The target was a DUF4157 domain-containing protein from Paenibacillus: MQLREVKRLAEQAGVGLDGVKIKIIRDPEMLDVPFAGWANPNGKEIQLYPNAFINEEQLIKTLAHERTHIFQVRIYGHAADDSMLRLFEDGAYGIEDTFWDYFKKKGN

The starting binder was a 116-residue nanobody: QVQLVESGGGLVQPRGSLRLSCAASGFTFSIALVSWYRQAPGKEREMVSTISGRRGITNYSDSVKGRFTISRDNAKNTVYLHMNSLKPEDTAVYYCNAKFSFFNPWGQGTQVTVSS

The two are predicted to dock like this:
Amino acid sequence: MQLREVKRLAEQAGVGLDGVKIKIIRDPEMLDVPFAGWANPNGKEIQLYPNAFINEEQLIKTLAHERTHIFQVRIYGHAADDSMLRLFEDGAYGIEDTFWDYFKKKGN
Amino acid sequence: QVQLVESGGGLVQPRGSLRLSCAASGFTFSIALVSWYRQAPGKEREMVSTISGRRGITNYSDSVKGRFTISRDNAKNTVYLHMNSLKPEDTAVYYCNAKFSFFNPWGQGTQVTVSS
Repeated sequence: MQLREVKRLAEQAGVGLDGVKIKIIRDPEMLDVPFAGWANPNGKEIQLYPNAFINEEQLIKTLAHERTHIFQVRIYGHAADDSMLRLFEDGAYGIEDTFWDYFKKKGN
Repeated sequence: QVQLVESGGGLVQPRGSLRLSCAASGFTFSIALVSWYRQAPGKEREMVSTISGRRGITNYSDSVKGRFTISRDNAKNTVYLHMNSLKPEDTAVYYCNAKFSFFNPWGQGTQVTVSS
């Protein structure tokens, strides 16, 4: 999938990408990573791994999840311990269905 | 605190062997993409090997395939790089890196020197 298409789908899902670079990871060595996406702790980049592209639902949820991490890093800074990391992950998982449902309503 | 500590570097003769260790604290390696990188003087840092996933799926750069083995001991939260058939061109500082959630910690590096 091309970057332009990813950005179009993010817009349709209501996932804001202002000030966020999207990098698509196509390296075959990355097929087995335990995550679909990764938010750079610099607050300015999201990386999408091969597992993000299984279907539209997975891509939309991954974009929303990682964008939530960008928000968290910008507001709260780097998570310093395991309890803060867990709280951030719970928040990012907690919004996925909301963005997917919105995307579906838009006829996507 | 999220931290990586490398150890096990040293001076070794050609065709010798060495085991590097990378110990993690503050997270478990099972949730991360863990990589060994190396950087020789005057060269760019390069990926050597990766291990990821619950099953510990491994990958290697072409320059080390068949000579190096990456492994993970989840009980010790440690990743190893077993280096065999070492060559002078393997001389470098070896770095451990992890990528998980919104973290990307690096270790301080450990020097490997293969005498010519």

The target's site combined aromatic residues (Phe35, Trp38, Tyr49, His69, Phe88), other nonpolar ones (Met30, Val33, Pro34, Pro41, Leu85) and several acids, including Glu29, Asp32, Asp82 and Glu89. Residues are numbered sequentially along each chain, not by an antibody scheme, and CDR1 to CDR3 are the nanobody's binding loops. All structures and outcomes came from comparing computed models, and none was measured. Each variant was built on the running best, initially the starting nanobody, which could not be placed reliably on the target.

## Ile31Asn

With Ile31Asn in CDR1, the binder's predicted affinity stayed about where it was. Neither version had a dependable placement, so there were no contacts to compare, and the change was dropped.

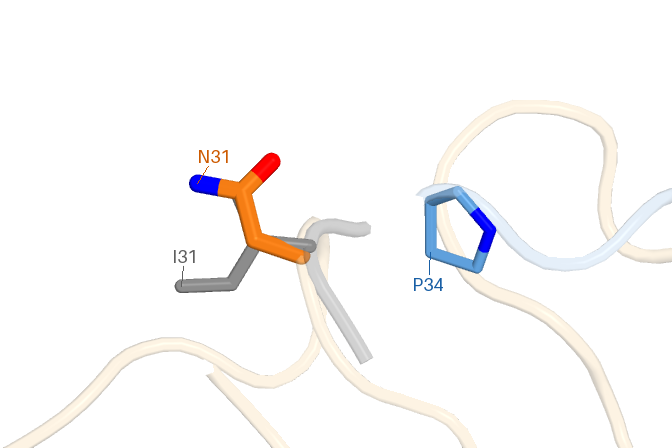
Ile31Asn near target Pro34, with the old side chain in gray, the new one in orange and the target in blue. Throughout, dashed lines are the polar contacts of just the one model drawn; only those that persist from model to model count as bonds in the text.

## Gly26Ile and Thr50Ile

The variant combining Gly26Ile in CDR1 and Thr50Ile in CDR2 sank below the running best in predicted affinity. Both changes added nonpolar bulk, but without a reliable complex, contacts could not explain the decline or assign it to either. Neither was kept.

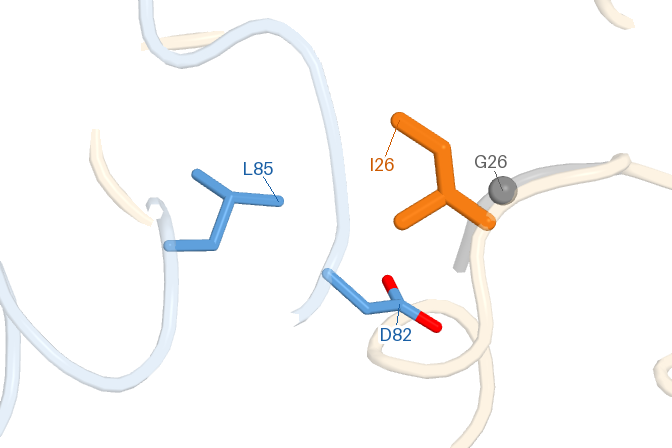
Gly26Ile with target Asp82 and Leu85.

## Ser52Met

For Ser52Met in CDR2, the prediction was that binding went up. The nanobody now took a well-defined position, with its Met52 against target Asp32 and Val33. Methionine's long, flexible side chain plausibly reached nonpolar surface that serine could not. This variant became the running best.

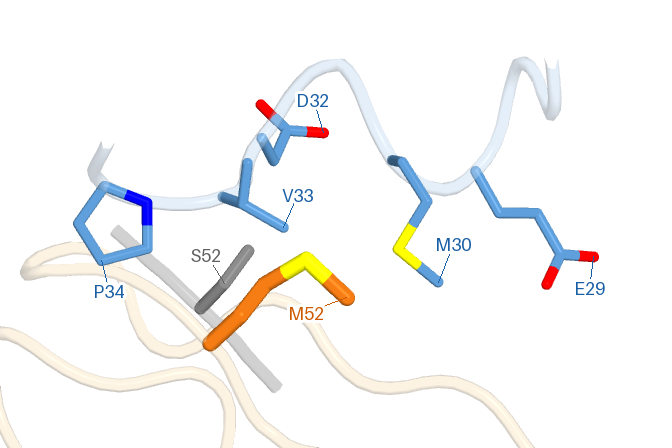
Ser52Met with target Met30, Asp32, Val33 and their neighbors.

## Phe27Leu and Phe102Leu

Relative to the running best, Phe27Leu with Phe102Leu was predicted to strongly disfavor complex formation. In CDR1, Phe27 had made a backbone hydrogen bond to target Asp82. In CDR3, Phe102 had rested on target Ala39, His69, Val73 and Phe88. With two smaller, branched side chains, the placement became uncertain. Either change could have been responsible, and both were discarded.

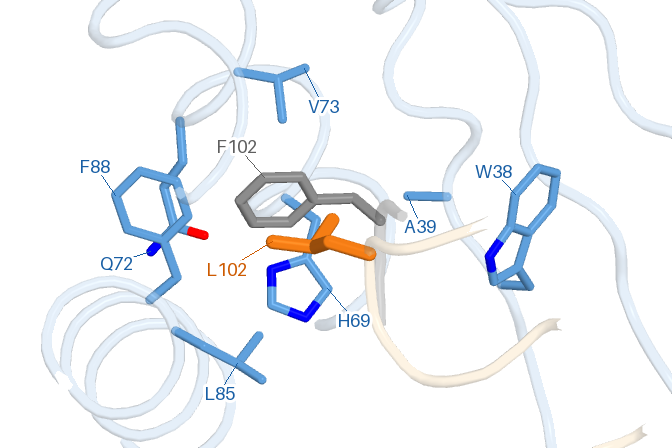
Phe102Leu among target residues including Ala39, His69, Val73 and Phe88.

## Phe102Met

With Phe102Met, predicted affinity rose. Methionine kept the contacts with target His69, Val73 and Phe88 while giving up the one with Ala39. A flexible nonpolar chain may have fitted this patch more comfortably than a rigid ring. The change joined Ser52Met in the running best.

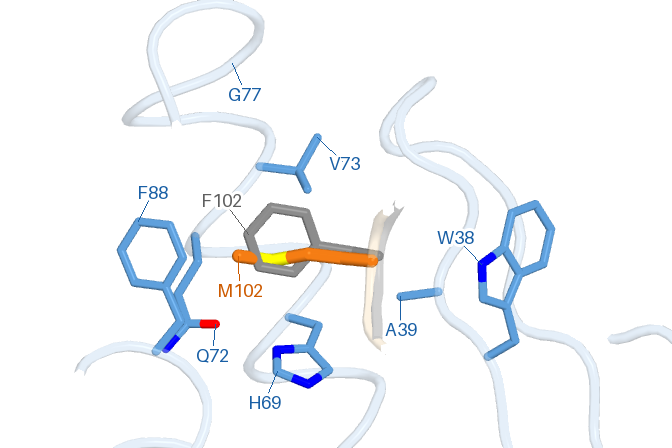
Phe102Met among target residues including His69, Val73 and Phe88.

## Ala32Asp

The Ala32Asp variant's computed affinity sank far below the running best. The binder's Ala32, in CDR1, had only grazed target Pro34, yet its replacement left no reliable complex. A charge beside that nonpolar ring was probably costly, since aspartate needs water or polar partners. Alanine stayed.

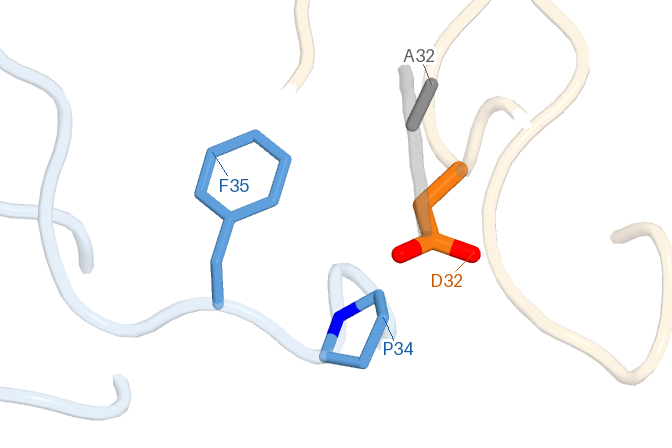
Ala32Asp with target Pro34 and Phe35.

## Asn104Tyr

The call for Asn104Tyr in CDR3 was that predicted binding went sharply down. Asparagine had lain against target Trp38 and Pro41, whereas the tyrosine variant had no settled position. Although those neighbors might seem to invite an aromatic partner, the ring may have lacked room. The change was rejected.

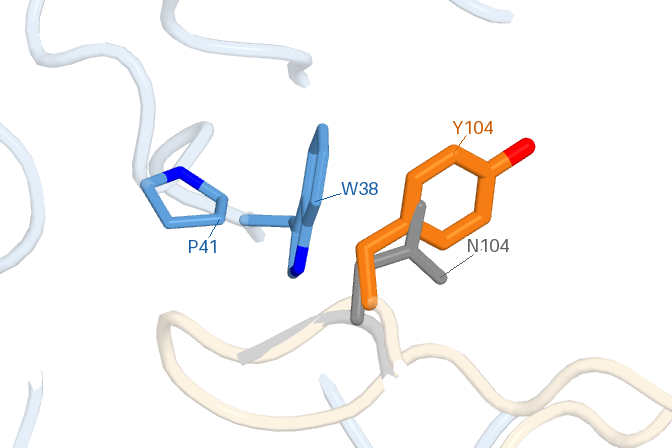
Asn104Tyr with target Trp38 and Pro41.

## Met102Leu and Asn104Tyr

Against the running best, Met102Leu with Asn104Tyr appeared in the models to disfavor the complex heavily. The binder's Met102 had touched target His69, Val73 and Phe88, and its Asn104 target Trp38 and Pro41. The variant could not be placed with confidence and was dropped. Tyrosine alone had already had that effect, so this said little about leucine.

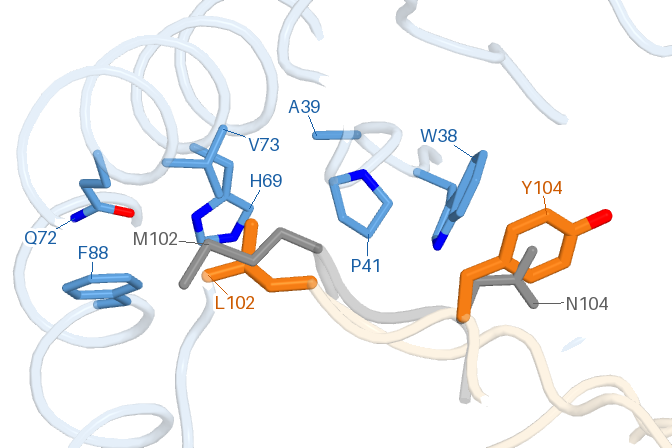
Met102Leu and Asn104Tyr with target residues including Trp38, Pro41, His69 and Phe88.

## Met52Asn and Met102Asp

With Met52Asn and Met102Asp, predicted affinity fell steeply. The binder's Met52 had covered target Asp32 and Val33, and its Met102 the patch around target Phe88. No dependable arrangement survived their replacement. Shorter, polar side chains presumably sacrificed nonpolar packing, though the two effects could not be separated. Both methionines stayed.

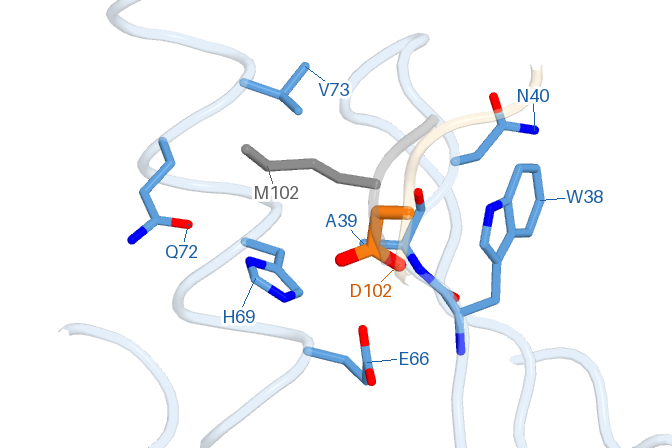
Met102Asp, laid onto the earlier design's pose, with target residues including Glu66, His69 and Val73.

## Gly26Ala

The Gly26Ala variant's modelled affinity stayed roughly level with the running best. Glycine had brushed target Asp82 and Leu85, while alanine leaned on target Asp81. A new contact evidently did not guarantee a gain, and glycine was retained.

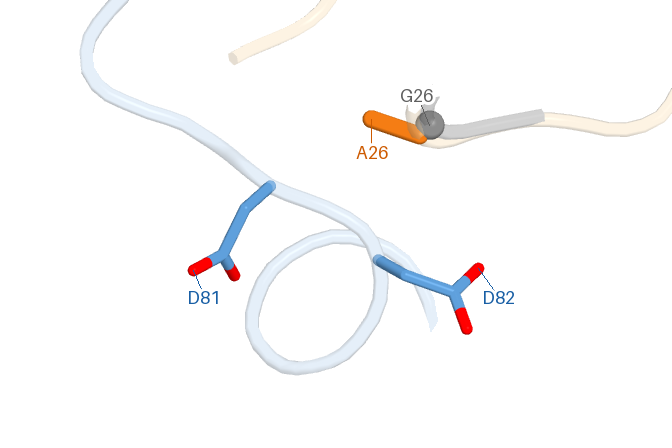
Gly26Ala with target Asp81 and Asp82.

## Phe100Trp

For Phe100Trp in CDR3, the prediction was that binding went far down. Phenylalanine had sat against target Leu85, and with tryptophan the binder's position became unclear. Both are aromatic, so the size or shape of the double ring was the likely problem. Phenylalanine stayed.

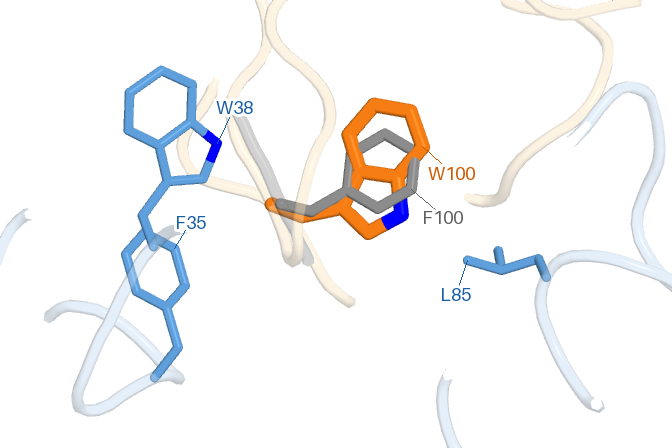
Phe100Trp with target Phe35, Trp38 and Leu85.

## Leu33Trp

Relative to the running best, Leu33Trp in CDR1 was predicted to make complex formation much less favorable. Leucine had nestled against target Val33 and Phe35, but tryptophan gave no trustworthy placement. It probably overfilled a space that leucine already suited, and it was not kept.

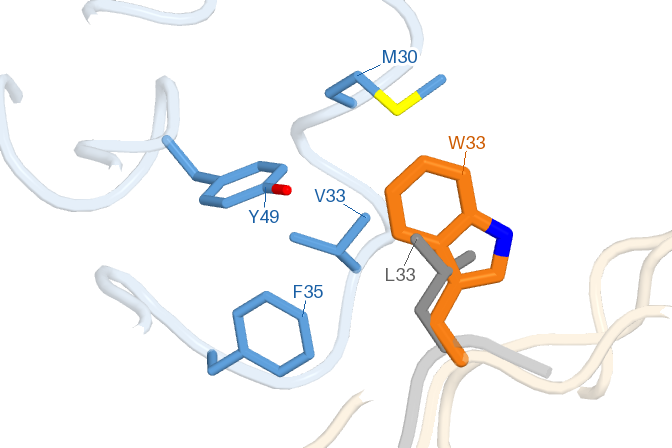
Leu33Trp with target Met30, Val33, Phe35 and Tyr49.

## Asn104His

With Asn104His, computed affinity fell sharply. Asparagine's contacts with target Trp38 and Pro41 gave way to an ill-defined complex, and the change was discarded. Histidine is smaller than tyrosine but fared similarly, suggesting that rigid rings fitted poorly here.

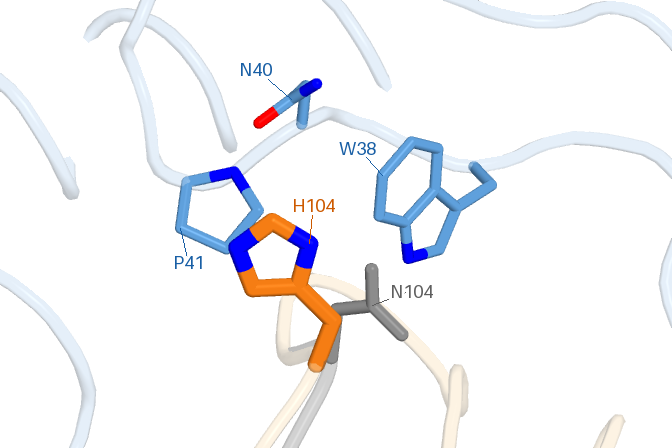
Asn104His with target Trp38, Asn40 and Pro41.

## Met102Glu

The Met102Glu variant's predicted affinity dropped far below the running best. Methionine's packing with target His69, Val73 and Phe88 was lost along with any reliable placement. Glutamate has a similar length, so its charge was the likelier cause, given a largely nonpolar patch with target Glu66 and Glu89 nearby. Methionine was retained.

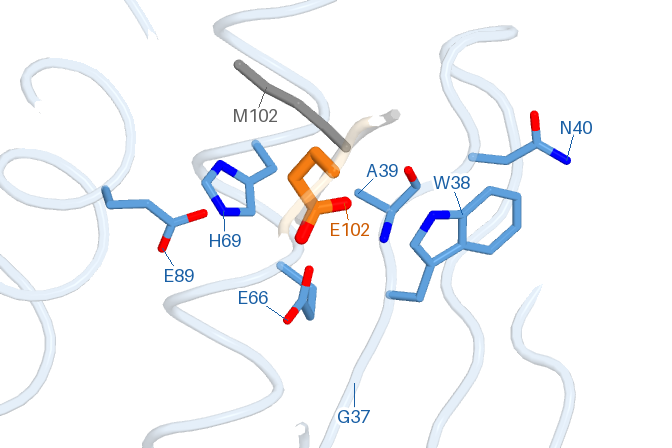
Met102Glu, laid onto the earlier design's pose, with target residues including Glu66, His69 and Glu89.

## Ile57Thr

The call for Ile57Thr in CDR2 was that predicted binding went sharply up. Isoleucine had simply rested against target Asp32. Threonine kept that contact and added two hydrogen bonds to the same residue, one involving backbone. The binder's Gly53 also gained backbone hydrogen bonds to target Asp32, and its Met52 reached target Met30.

Threonine is branched like isoleucine but smaller, and it carries a hydroxyl. That probably let the loop close around the aspartate and supply the donors a carboxylate needs. The change entered the running best.

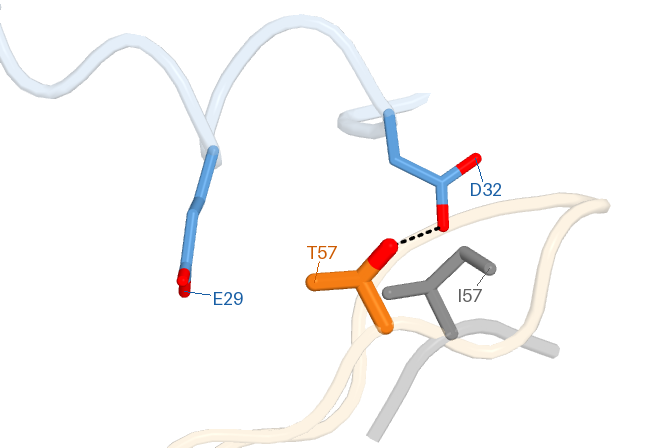
Ile57Thr with target Glu29 and Asp32.

## Phe27Tyr

Compared with the running best, Phe27Tyr in CDR1 strongly disfavored the modelled complex. Phenylalanine had made only glancing contact with target Leu85, yet one added hydroxyl left the binder without a clear position. That contact did not explain so large a loss. Phenylalanine stayed.

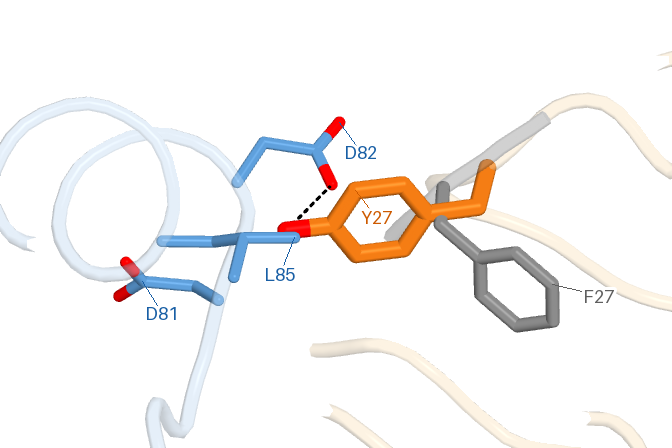
Phe27Tyr with target Asp81, Asp82 and Leu85.

## Arg54Ser and Asn104Glu

With Arg54Ser in CDR2 and Asn104Glu in CDR3, predicted affinity rose. Serine preserved arginine's backbone hydrogen bond to target Asp32, and glutamate lay against target Trp38 and Pro41 as asparagine had. Elsewhere, the binder's Leu33 picked up packing with target Val33. These similar contacts did not reveal which change helped, though glutamate's flexibility may have let it fit where rings had not. Both were carried forward.

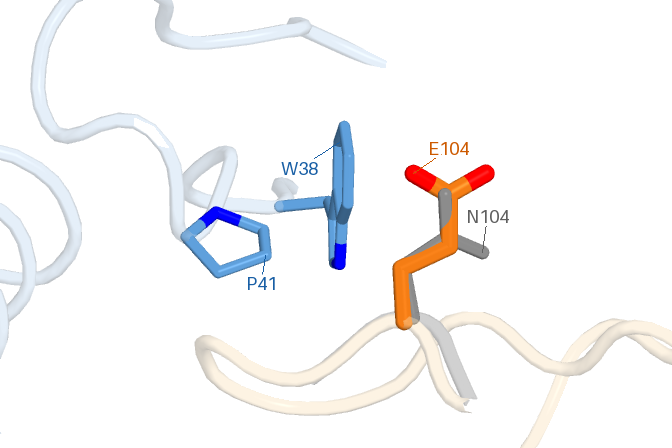
Asn104Glu with target Trp38 and Pro41.

## Thr58Val

The Thr58Val variant's predicted affinity remained about level with the running best. Both side chains at this CDR2 position only skimmed target Glu29, so exchanging a hydroxyl for a methyl apparently mattered little. Threonine was kept.

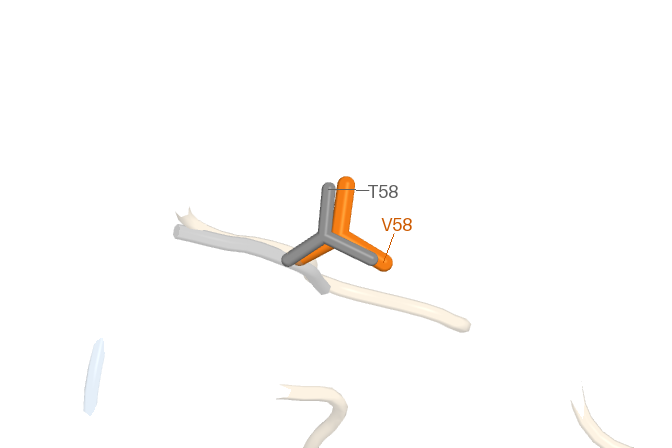
Thr58Val, with no target residue close enough to draw.

## Thr58Ser

For Thr58Ser, the prediction was that binding stayed essentially flat. The faint touch on target Glu29 disappeared, as did packing of binder Leu33 with target Val33 and of binder Phe103 with target Ala80. Those losses carried no evident cost, but the change was not adopted.

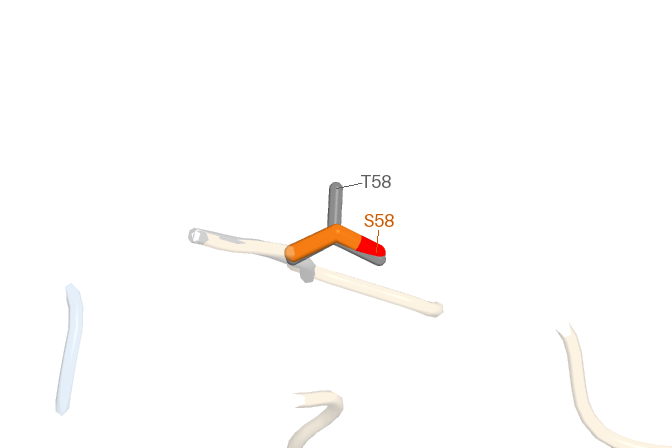
Thr58Ser, with no target residue near enough to show.

## What the predictions favored

The overall best design carried Ser52Met, Arg54Ser, Ile57Thr, Phe102Met and Asn104Glu. It had a confidently modelled interface and was predicted to bind far better than the start.

Its sequence was: QVQLVESGGGLVQPRGSLRLSCAASGFTFSIALVSWYRQAPGKEREMVSTIMGSRGTTNYSDSVKGRFTISRDNAKNTVYLHMNSLKPEDTAVYYCNAKFSMFEPWGQGTQVTVSS

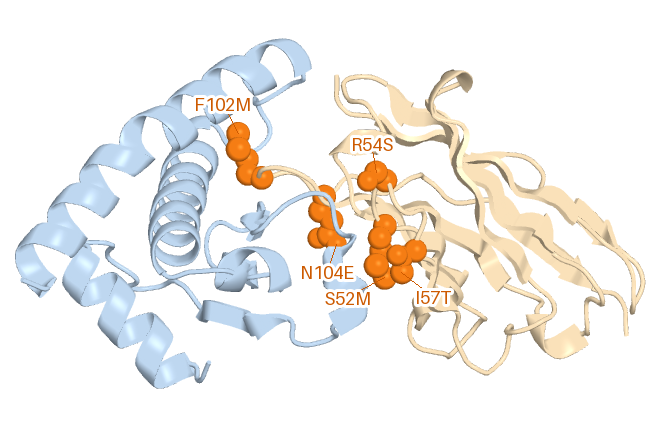
The final complex, with the target in pale blue, the binder in pale orange and side chains that differ from the start as orange spheres.

Around target Asp32, the predictions favored a CDR2 rich in hydrogen bond donors. Binder residues 53 through 57 all made backbone hydrogen bonds to it, Arg55 added a salt bridge, and the small, polar Thr57 added another hydrogen bond. Beside them, a long nonpolar side chain suited position 52, where methionine covered target Met30, Asp32 and Val33.

In CDR3, they favored flexible, uncharged methionine at 102 against target His69 and Phe88, phenylalanine at 100 against target Leu85, and a polar side chain without a ring at 104 beside target Trp38 and Pro41. Binder Ser101 hydrogen-bonded to target Ala39, His69 and Glu89, while binder Lys99 and Phe103 both engaged target Trp38, although these three binder positions were never varied. In CDR1, medium-sized Leu33 suited target Val33, Phe35 and Tyr49.

The predictions argued against acids at binder positions 32 and 102, tryptophan at 33 and 100, tyrosine or histidine at 104, and tyrosine at 27. Overall, they favored surrounding the target's Asp32 with polar partners and meeting its nonpolar patches with side chains sized to fit.